The part of bS6 that this binder covers is a mixed surface. A strand offers its backbone along one side, while a helix, neighboring strands and loops surround it with aromatic, greasy and charged side chains. The target is the small ribosomal subunit protein bS6 from a Bacteroidota bacterium, and the binder is a 66-residue minibinder. Every structure and every outcome below was computed by a model, not measured, so whether any of these designs really binds is unknown.

Target sequence: MPRLDPVNQYEVTQIWPPDLSPEEYKTYLEEFNTFLTQNGAEIVNQEVWGLRRLAYPIAKRESGYYVYTEFRSPASFLGQLRRYLQLRSYVLRELIVKLDKHAVEFNRRRQEKLRNQTPSQV

Starting binder sequence: GKSALQKLFENFVEFYKDRLDESPHIARFYVEDGKLISFSLEGFKDPEKRKKAEEFFKEQLEIIEQ

A model of the two together, with the target as the first chain:
């Protein structure tokens, strides 16, 4: 039987160029999500923060398109993730963080609160 | 409170805002257990600015979350 690696929770924050088309943003996000789920990661939370002003220009741009993804995976998946992002020239910034237990619990409670609120029923 | 991670990202931004007029085209960071494990900077046109940025992040390679 294959040995099971411990599963950890991570977040990855990406900044993409602000001048991609709406179709490109959608396609790149779908490709990223598919890559995660097809390679053994479980998406726990994803927040597309969209266009935000940068404190400092990146590639002569004063804005960036922010994508925040929280996922669970074995640590062994991180090599694949870093390679995936590295091969995509539109990923201008990537920040991967292993979440500690306090951040995981905080995020779990926030998601549980949102799930228990059913806005379409109210 | 800001995490050590947020402070690192903001320090990178403030470092470039105040000390360099060029940022790298691509930057990657990996943090584990409150510690900067690795970083990668690409696309500097001026090698002296690249060197200064790399020296800054080398100083940040051991961030202790305490």
């Amino acid at each position: 039987m294959p040995r099971l690696d411990p599963v950890n929770q991570y977040e990855v924050t990406q900044i993409w160029p602000p001048d991609l088309s709406p179709e490109e943003y959608k396609t790149y996000l779908e490709e990223f999500n598919t890559f995660l789920t097809q390679n053994g990661a479980e998406i726990v939370n994803q927040e597309v923060w969209g266009l935000r002003r940068l404190a400092y220009p990146i590639a002569k741009r004063e804005s960036g398109y922010y994508v925040y993804t929280e996922f669970r995976s074995p640590a062994s998946f991180l090599g694949q993730l870093r390679r995936y992002l590295q091969l995509r020239s539109y990923v201008l910034r990537e920040l991967i963080v292993k979440l500690d237990k306090h951040a995981v619990e905080f995020n779990r409670r926030r998601q549980e609160k949102l799930r228990n609120q059913t806005p379409s029923q109210v | 409170g800001k995490s050590a991670l947020q402070k690192l990202f903001e320090n990178f931004v403030e470092f470039y805002k105040d000390r360099l007029d060029e940022s790298p085209h691509i930057a990657r960071f990996y943090v584990e257990d409150g510690k900067l494990i690795s970083f990668s900077l690409e696309g500097f046109k001026d090698p002296e600015k690249r060197k200064k940025a790399e020296e800054f992040f080398k100083e940040q390679l051991e961030i202790i979350e305490q």

In the starting model, the binder's first strand, residues 25 to 32, lay beside the target strand containing L92 to K98. Binder residues A27, F29 and V31 joined it through backbone-to-backbone hydrogen bonds. Binder R28 formed a salt bridge with target E94, and binder Y30 rested on target L78 and I96. The binder's first helix added L5 against target L95, and V13 and Y16 near target Y56. This was the first working design. Each variant was compared with the working design of the moment, and replaced it only when predicted to be better.

K to T at position 17 with E to S at position 42, binder against target: a predicted regression from the working design, which stayed unchanged. K17 sat on the first helix and E42 on the second strand, and neither had held a steady target contact. Both replacements exchanged a charged side chain for a small polar one. The model did not settle on a placement for this variant, and the earlier contacts do not explain the result.

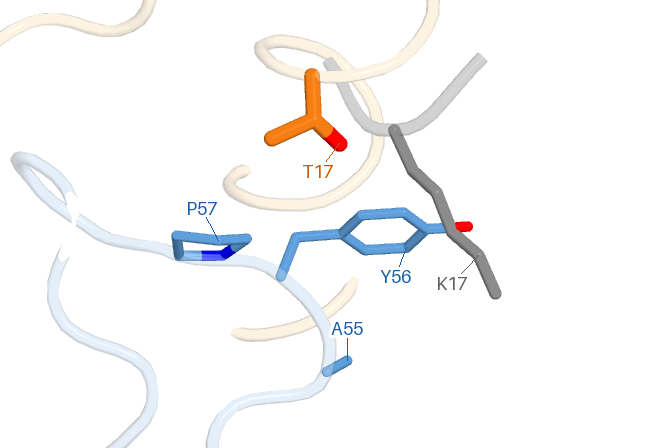
K to T at position 17, near target residues A55, Y56 and P57, with the old side chain in gray, the new one in orange and the target's residues in blue. Here and below, any dashes link polar atoms that lie close in one sampled model; the text goes by what most predictions agree on, which may be fewer bonds.

Swapping in H to M at position 25, I to V at position 26 and E to K at position 32 left the binder weaker by prediction, and the working design was kept. All three lay on the first strand, where H25 and I26 had touched target L92 and E32 had lain against target K98. No reliable new contacts could be read. Lysine at 32 would bring positive charge toward K98, a plausible cost, but the three replacements were not separated.

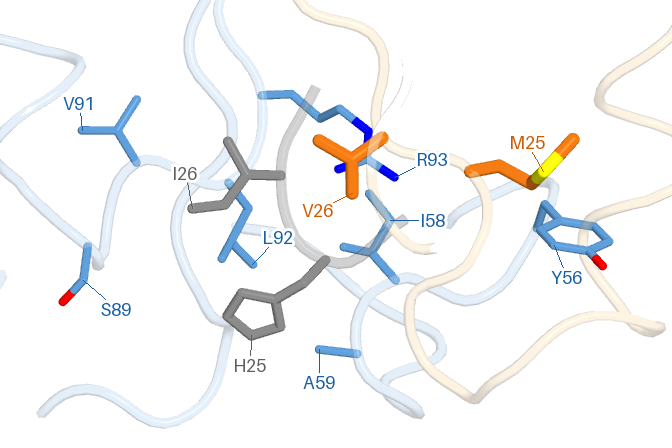
H to M at position 25 and I to V at position 26, laid onto the earlier design's pose, near target residues L92, R93 and V91.

With E to A at position 42 introduced, the predicted affinity of the binder for the target fell, so this variant was set aside. It was a single replacement on the second strand, removing a charged side chain that had shown no steady contact in the working design. The modelled pose was again uncertain, and the contacts do not say why the loss occurred.

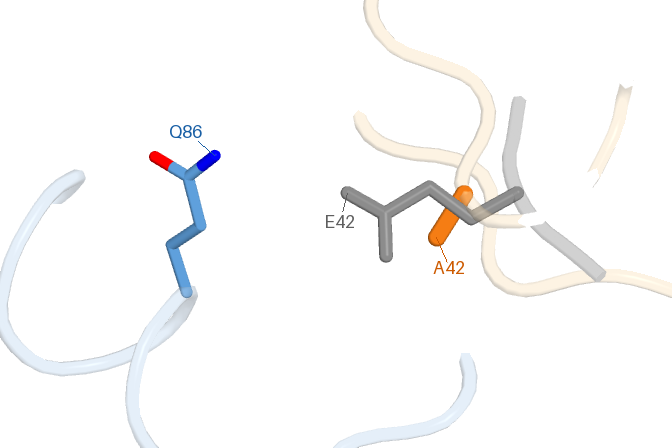
E to A at position 42, shown with target residue Q86.

E to L at position 32, binder against target: a predicted regression, and the working design stood. E32 had lain against target K98 at the end of the first strand. Leucine is greasy and uncharged, so the likely loss was a favorable match between negative and positive charge. The variant's own contacts were too uncertain to confirm this.

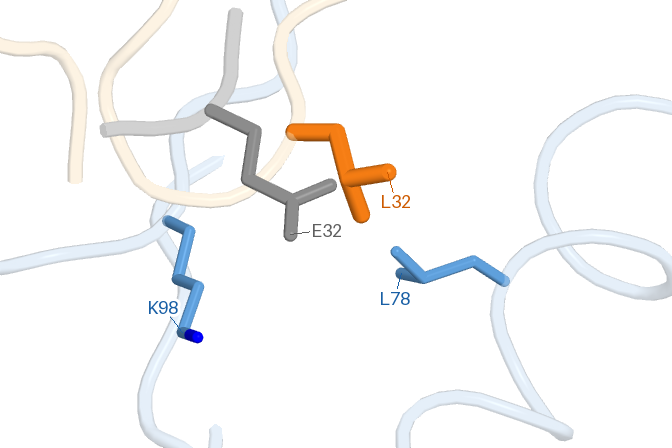
E to L at position 32, laid onto the earlier design's pose, near target residues L78 and K98.

Swapping in F to W at position 29, Y to F at position 30 and V to A at position 31 left the binder weaker by prediction, and none of the three was carried forward. In the working design, F29 touched target L95, Y30 touched L78 and I96, and V31 touched V97. Alanine is smaller than valine and would probably cover V97 less well. That is only one possible contribution, because the replacements came together and the new pose was not dependable.

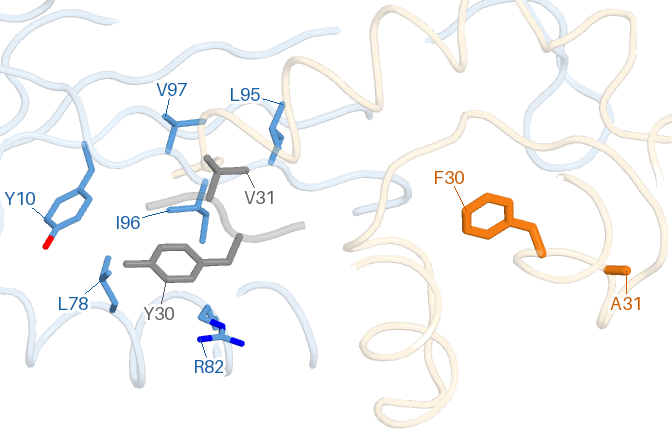
Y to F at position 30 and V to A at position 31, laid onto the earlier design's pose, near target residues L78, I96 and V97.

With L to T at position 20 introduced, the predicted affinity held steady, and the working design was retained. L20, on the first helix, had made no steady target contact. T20 rested against target P57 in the model, but this small new contact brought no predicted gain.

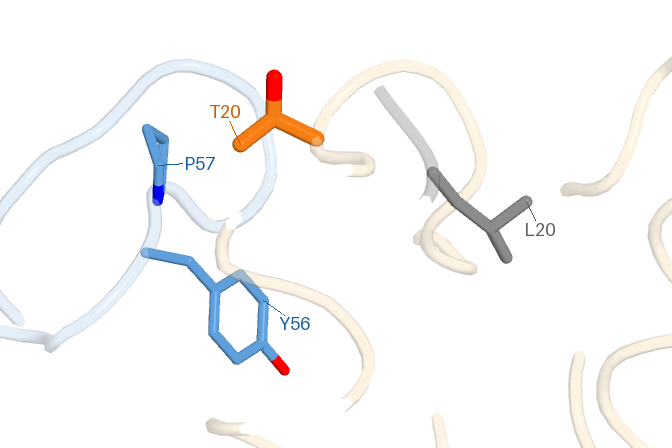
L to T at position 20, with the old binder laid onto the new pose, near target residues Y56 and P57.

Q to E at position 6, I to K at position 26 and R to Q at position 28, binder against target: a predicted improvement, and all three became part of the working design. I26 had touched target L92. K26 instead used its side chain to hydrogen-bond to the backbone of target L85, Q86, R88 and V91. Q28 gave up the salt bridge to E94 but hydrogen-bonded to that residue and to the backbone of R82. E6 made no steady contact. Elsewhere, binder E42 gained a hydrogen bond to target Q86, while H25 lost its contact with L92. The long, polar lysine probably suited the exposed backbone, though the credit cannot be divided.

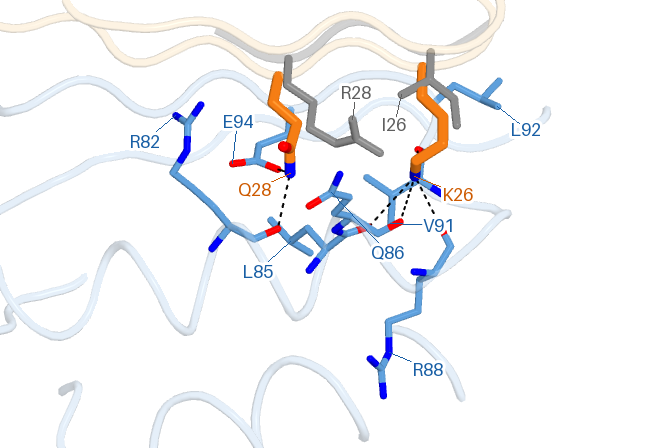
I to K at position 26 and R to Q at position 28, near target residues L85, Q86, R88, V91 and E94.

Swapping in F to L at position 29 and V to I at position 31 left the binder weaker by prediction, and the working design was kept. The backbone pairing with target E94, I96 and K98 survived. L29 now touched L95, and I31 touched both L95 and V97. The contacts therefore looked at least as full as before and do not explain the loss.

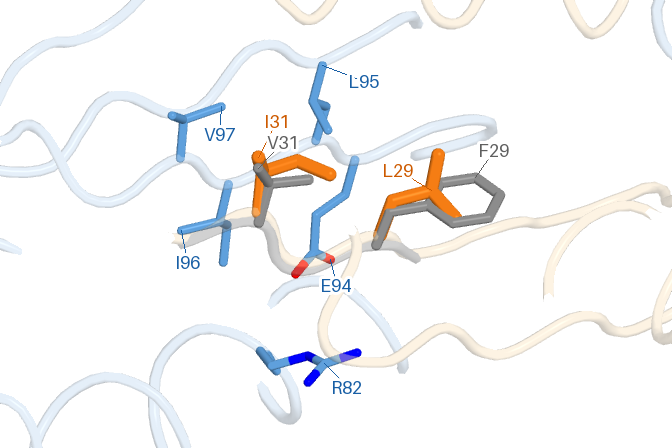
V to I at position 31 and F to L at position 29, near target residues E94, L95, I96 and V97.

With V to L at position 13, Q to R at position 28 and E to I at position 32 introduced, the predicted affinity fell sharply, and the variant was dropped. V13 had touched target A55 and Y56, Q28 had bonded to E94 and the backbone of R82, and E32 now formed a salt bridge with K98. Isoleucine cannot keep that salt bridge, which may have contributed. The pose was unreliable, and the group was not split.

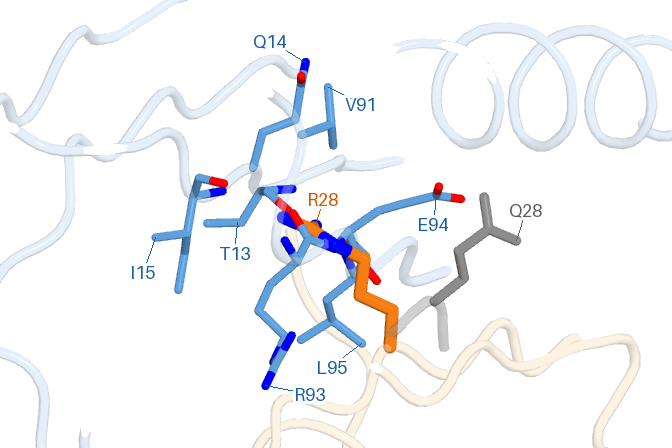
Q to R at position 28, laid onto the earlier design's pose, near target residues V91, R93 and E94.

A to V at position 27, E to D at position 32 and S to D at position 38, binder against target: a large predicted regression, and the working design stayed in place. A27 had paired with the backbone of target L92 and E94 and touched R93, E32 had held K98, and S38 had only a marginal contact with R82. Aspartate keeps the negative charge at 32 but is shorter, so it may have reached K98 less well. No single replacement can be blamed.

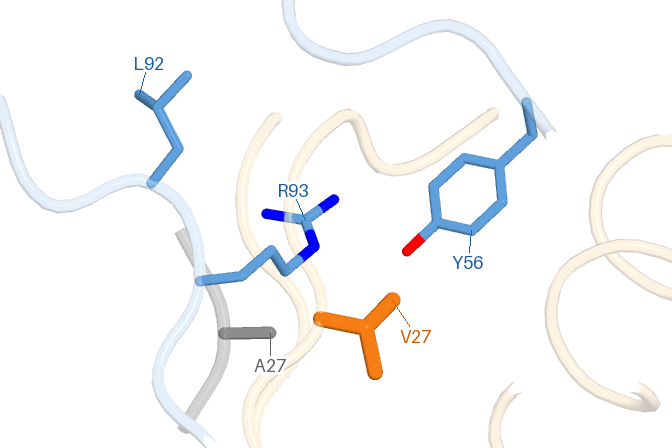
A to V at position 27, laid onto the earlier design's pose, near target residues L92 and R93.

Swapping in P to V at position 24 and E to Y at position 32 left a much weaker binder by prediction, and neither replacement was kept. P24, in a loop, had used its backbone to hydrogen-bond to target R93. Tyrosine carries no negative charge for K98, a likely cost at 32, but the share due to position 24 is unknown.

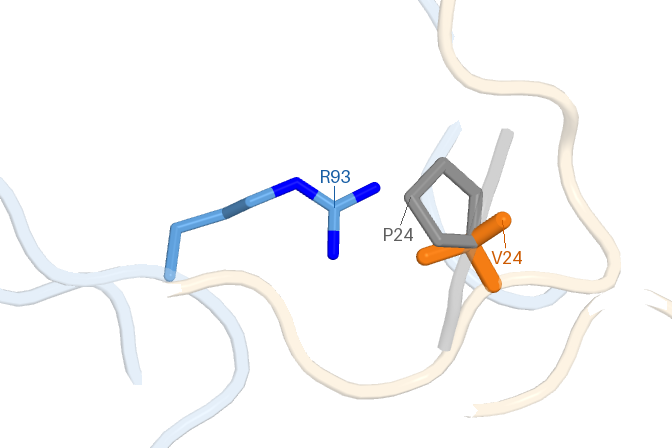
P to V at position 24, near target residue R93.

With Q to R at position 28 and V to L at position 31 introduced, the predicted affinity held steady, and the working design did not change. R28 exchanged glutamine's hydrogen bonds for a salt bridge with target E94. L31 kept its backbone pairing and touched L95 as well as V97. Binder E6 also formed a salt bridge with target R52, and Y30 touched R82. Gains and losses may have balanced.

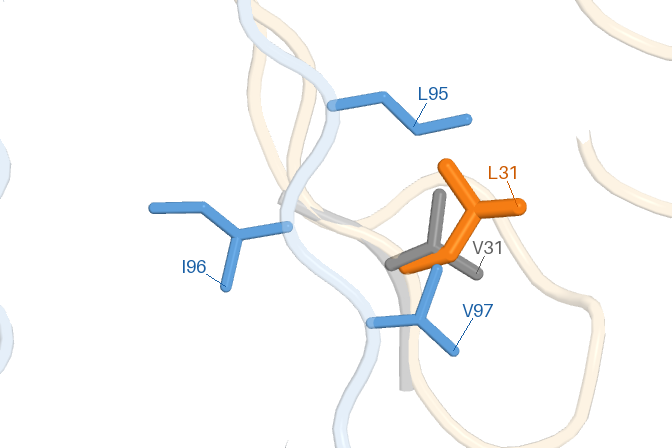
V to L at position 31, near target residues L95, I96 and V97.

V to E at position 13, binder against target: a predicted improvement, and E13 was carried forward. Valine had rested on target A55 and Y56. Glutamate's side chain instead hydrogen-bonded to the backbone of A55, a polar contact that valine cannot make and a likely source of the gain. Nearby, binder K17 came to rest on Y56, and D21 hydrogen-bonded to Y56 through both its backbone and its side chain.

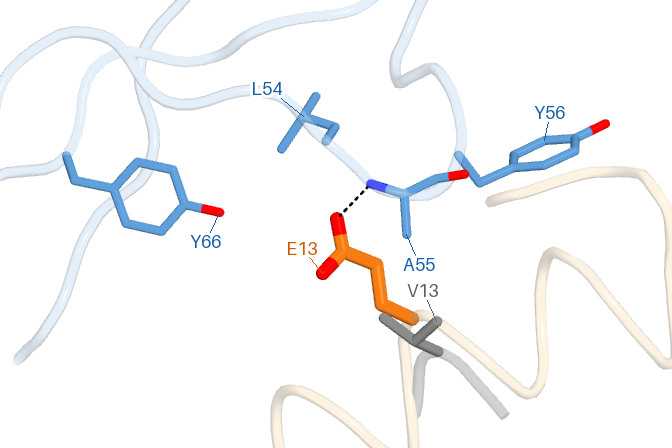
V to E at position 13, near target residues A55 and Y56.

Swapping in K to I at position 2 and E to D at position 10 left the binder stronger by prediction, and both joined the working design. K2 had made no steady contact, whereas I2 rested on target W49 and Y68. A greasy side chain probably suits those aromatic neighbors better than a charged one. Position 10 had no steady contact before or after, and binder E6 gained a salt bridge with target R52. The pair was not tested apart.

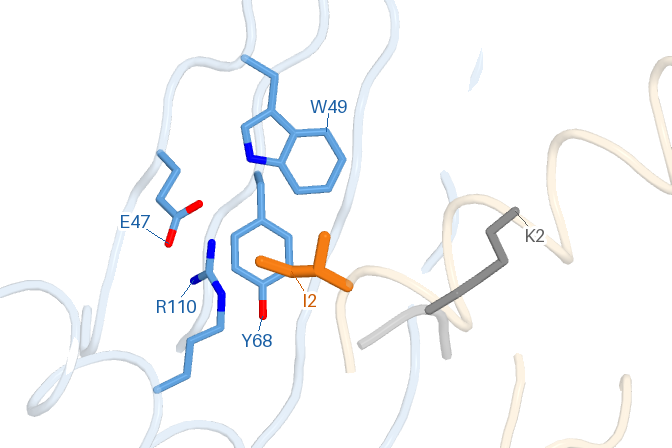
K to I at position 2, with the old binder laid onto the new pose, near target residues W49 and Y68.

With Q to R at position 28 introduced alone, the predicted affinity held steady, and Q28 remained. R28 hydrogen-bonded to target Q86 and still touched Q86 and E94, but lost glutamine's bonds to E94 and to the backbone of R82. Neighboring K26 also lost its contact with Q86 and its bonds to the backbone of L85 and V91. The new bond to Q86 may have offset some of this, though the contacts do not fully explain the even result.

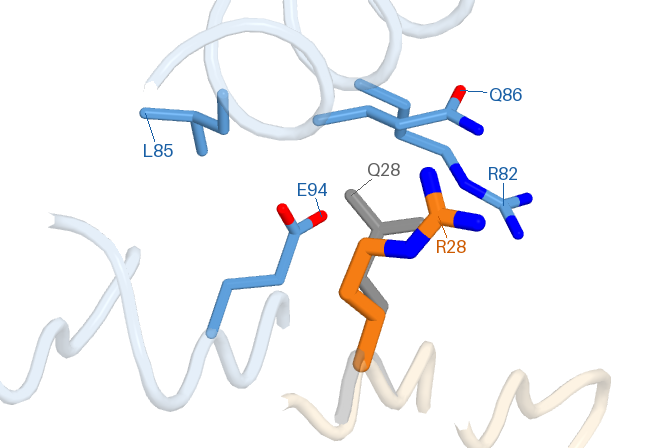
Q to R at position 28, near target residues R82, L85, Q86 and E94.

F to M at position 29, binder against target: no predicted change, and the working design kept F29. Both residues paired through their backbones with target E94 and I96, and neither side chain made a steady contact. With the pairing intact, the choice between these two greasy side chains probably mattered little.

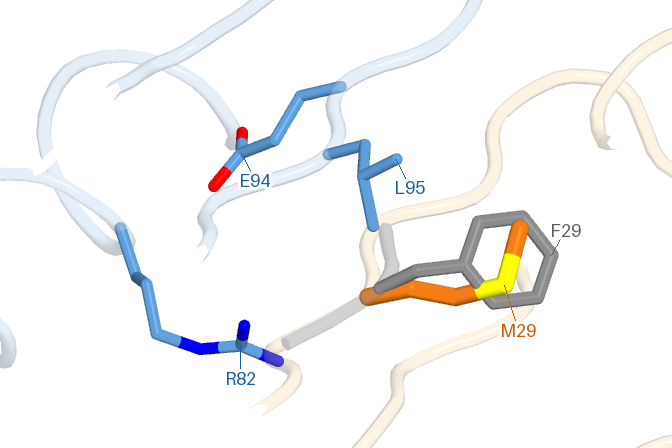
F to M at position 29, near target residues E94 and L95.

Swapping in E to I at position 22 and D to L at position 33 left a much weaker binder by prediction, so both were rejected. These loop positions lost their negative charges to greasy side chains. E22 had hydrogen-bonded to target Y56 through its backbone, and D33 had no steady contact. The new pose was uncertain, and the known contacts do not account for so large a fall.

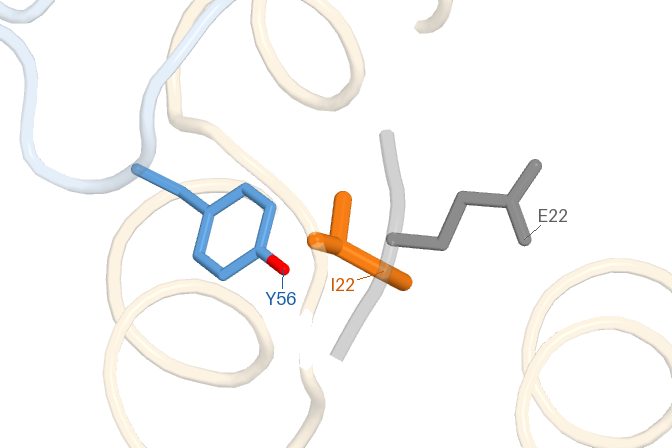
E to I at position 22, laid onto the earlier design's pose, near target residue Y56.

With K to H at position 26 introduced, the predicted affinity fell, and K26 was retained. Lysine had bonded to the backbone of target L85, Q86, R88 and V91. Histidine kept only the bond to V91, while touching Q86, V91 and L92. Binder E42 also lost its hydrogen bond to Q86. The shorter side chain probably could not serve as many backbone positions.

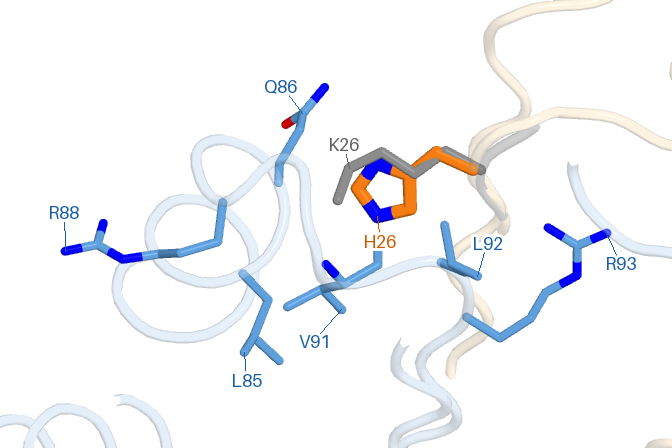
K to H at position 26, near target residues L85, Q86, R88, V91 and L92.

L to I at position 5 and D to K at position 18, binder against target: a predicted improvement, and both were carried forward. L5 had touched target E11, Y68, L95 and V97, whereas I5 touched T13, W49 and Y68. K18 made only a slight contact with Y56, and binder F9 gained one with E94. Greasy contact with W49 may have helped, but the two replacements were not separated.

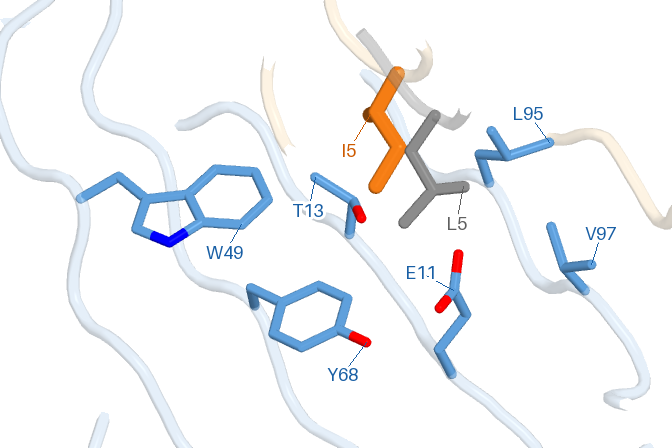
L to I at position 5, near target residues T13, W49, Y68, L95 and V97.

The best design overall was this last variant, predicted to bind far more strongly than the starting design. It differed from the start at positions 2, 5, 6, 10, 13, 18, 26 and 28.

Final binder sequence: GISAIEKLFDNFEEFYKKRLDESPHKAQFYVEDGKLISFSLEGFKDPEKRKKAEEFFKEQLEIIEQ

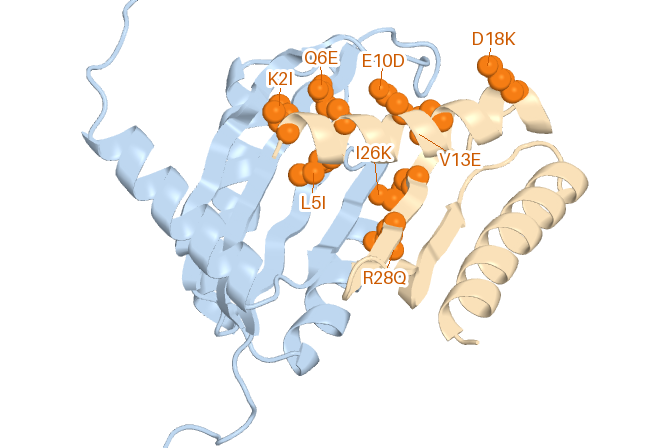
The whole final complex, with the target in pale blue, the binder in pale orange and the side chains that differ from the start as orange spheres.

For this target, the predictions favor a binder strand that pairs with the backbone of L92 to K98, through binder positions 27, 29 and 31. Position 26 wants a long, positively charged side chain that can reach the backbone around L85 to V91; histidine there was predicted to be worse. Position 28 should stay polar and able to engage Q86 and E94, and glutamine and arginine were predicted to perform about equally. Position 32 favors glutamate opposite K98. Leucine alone was predicted to weaken binding, and lysine, isoleucine, aspartate and tyrosine all appeared in losing groups.

On the first helix, positions 2 and 5 appear to want greasy side chains near W49 and Y68, although each gain came with a second replacement. Glutamate at 13 has the clearest support: in the final model it touched Y56 and I58 and formed a salt bridge with R93. An acid at position 6 can pair with R52, and F9 covers T13, I15 and L95, but neither position was tested alone.

It is wise to keep glutamate at 42, which came to contact Q86 and whose loss to alanine was predicted to hurt. Greasy replacements at loop positions 22 and 33 are best avoided together. Position 29 accepted methionine, while tryptophan and leucine there appeared only in losing groups. Position 31 remains unsettled, because every replacement there was made alongside another. More contacts did not always mean a better prediction, so a fuller-looking interface should not be trusted by itself.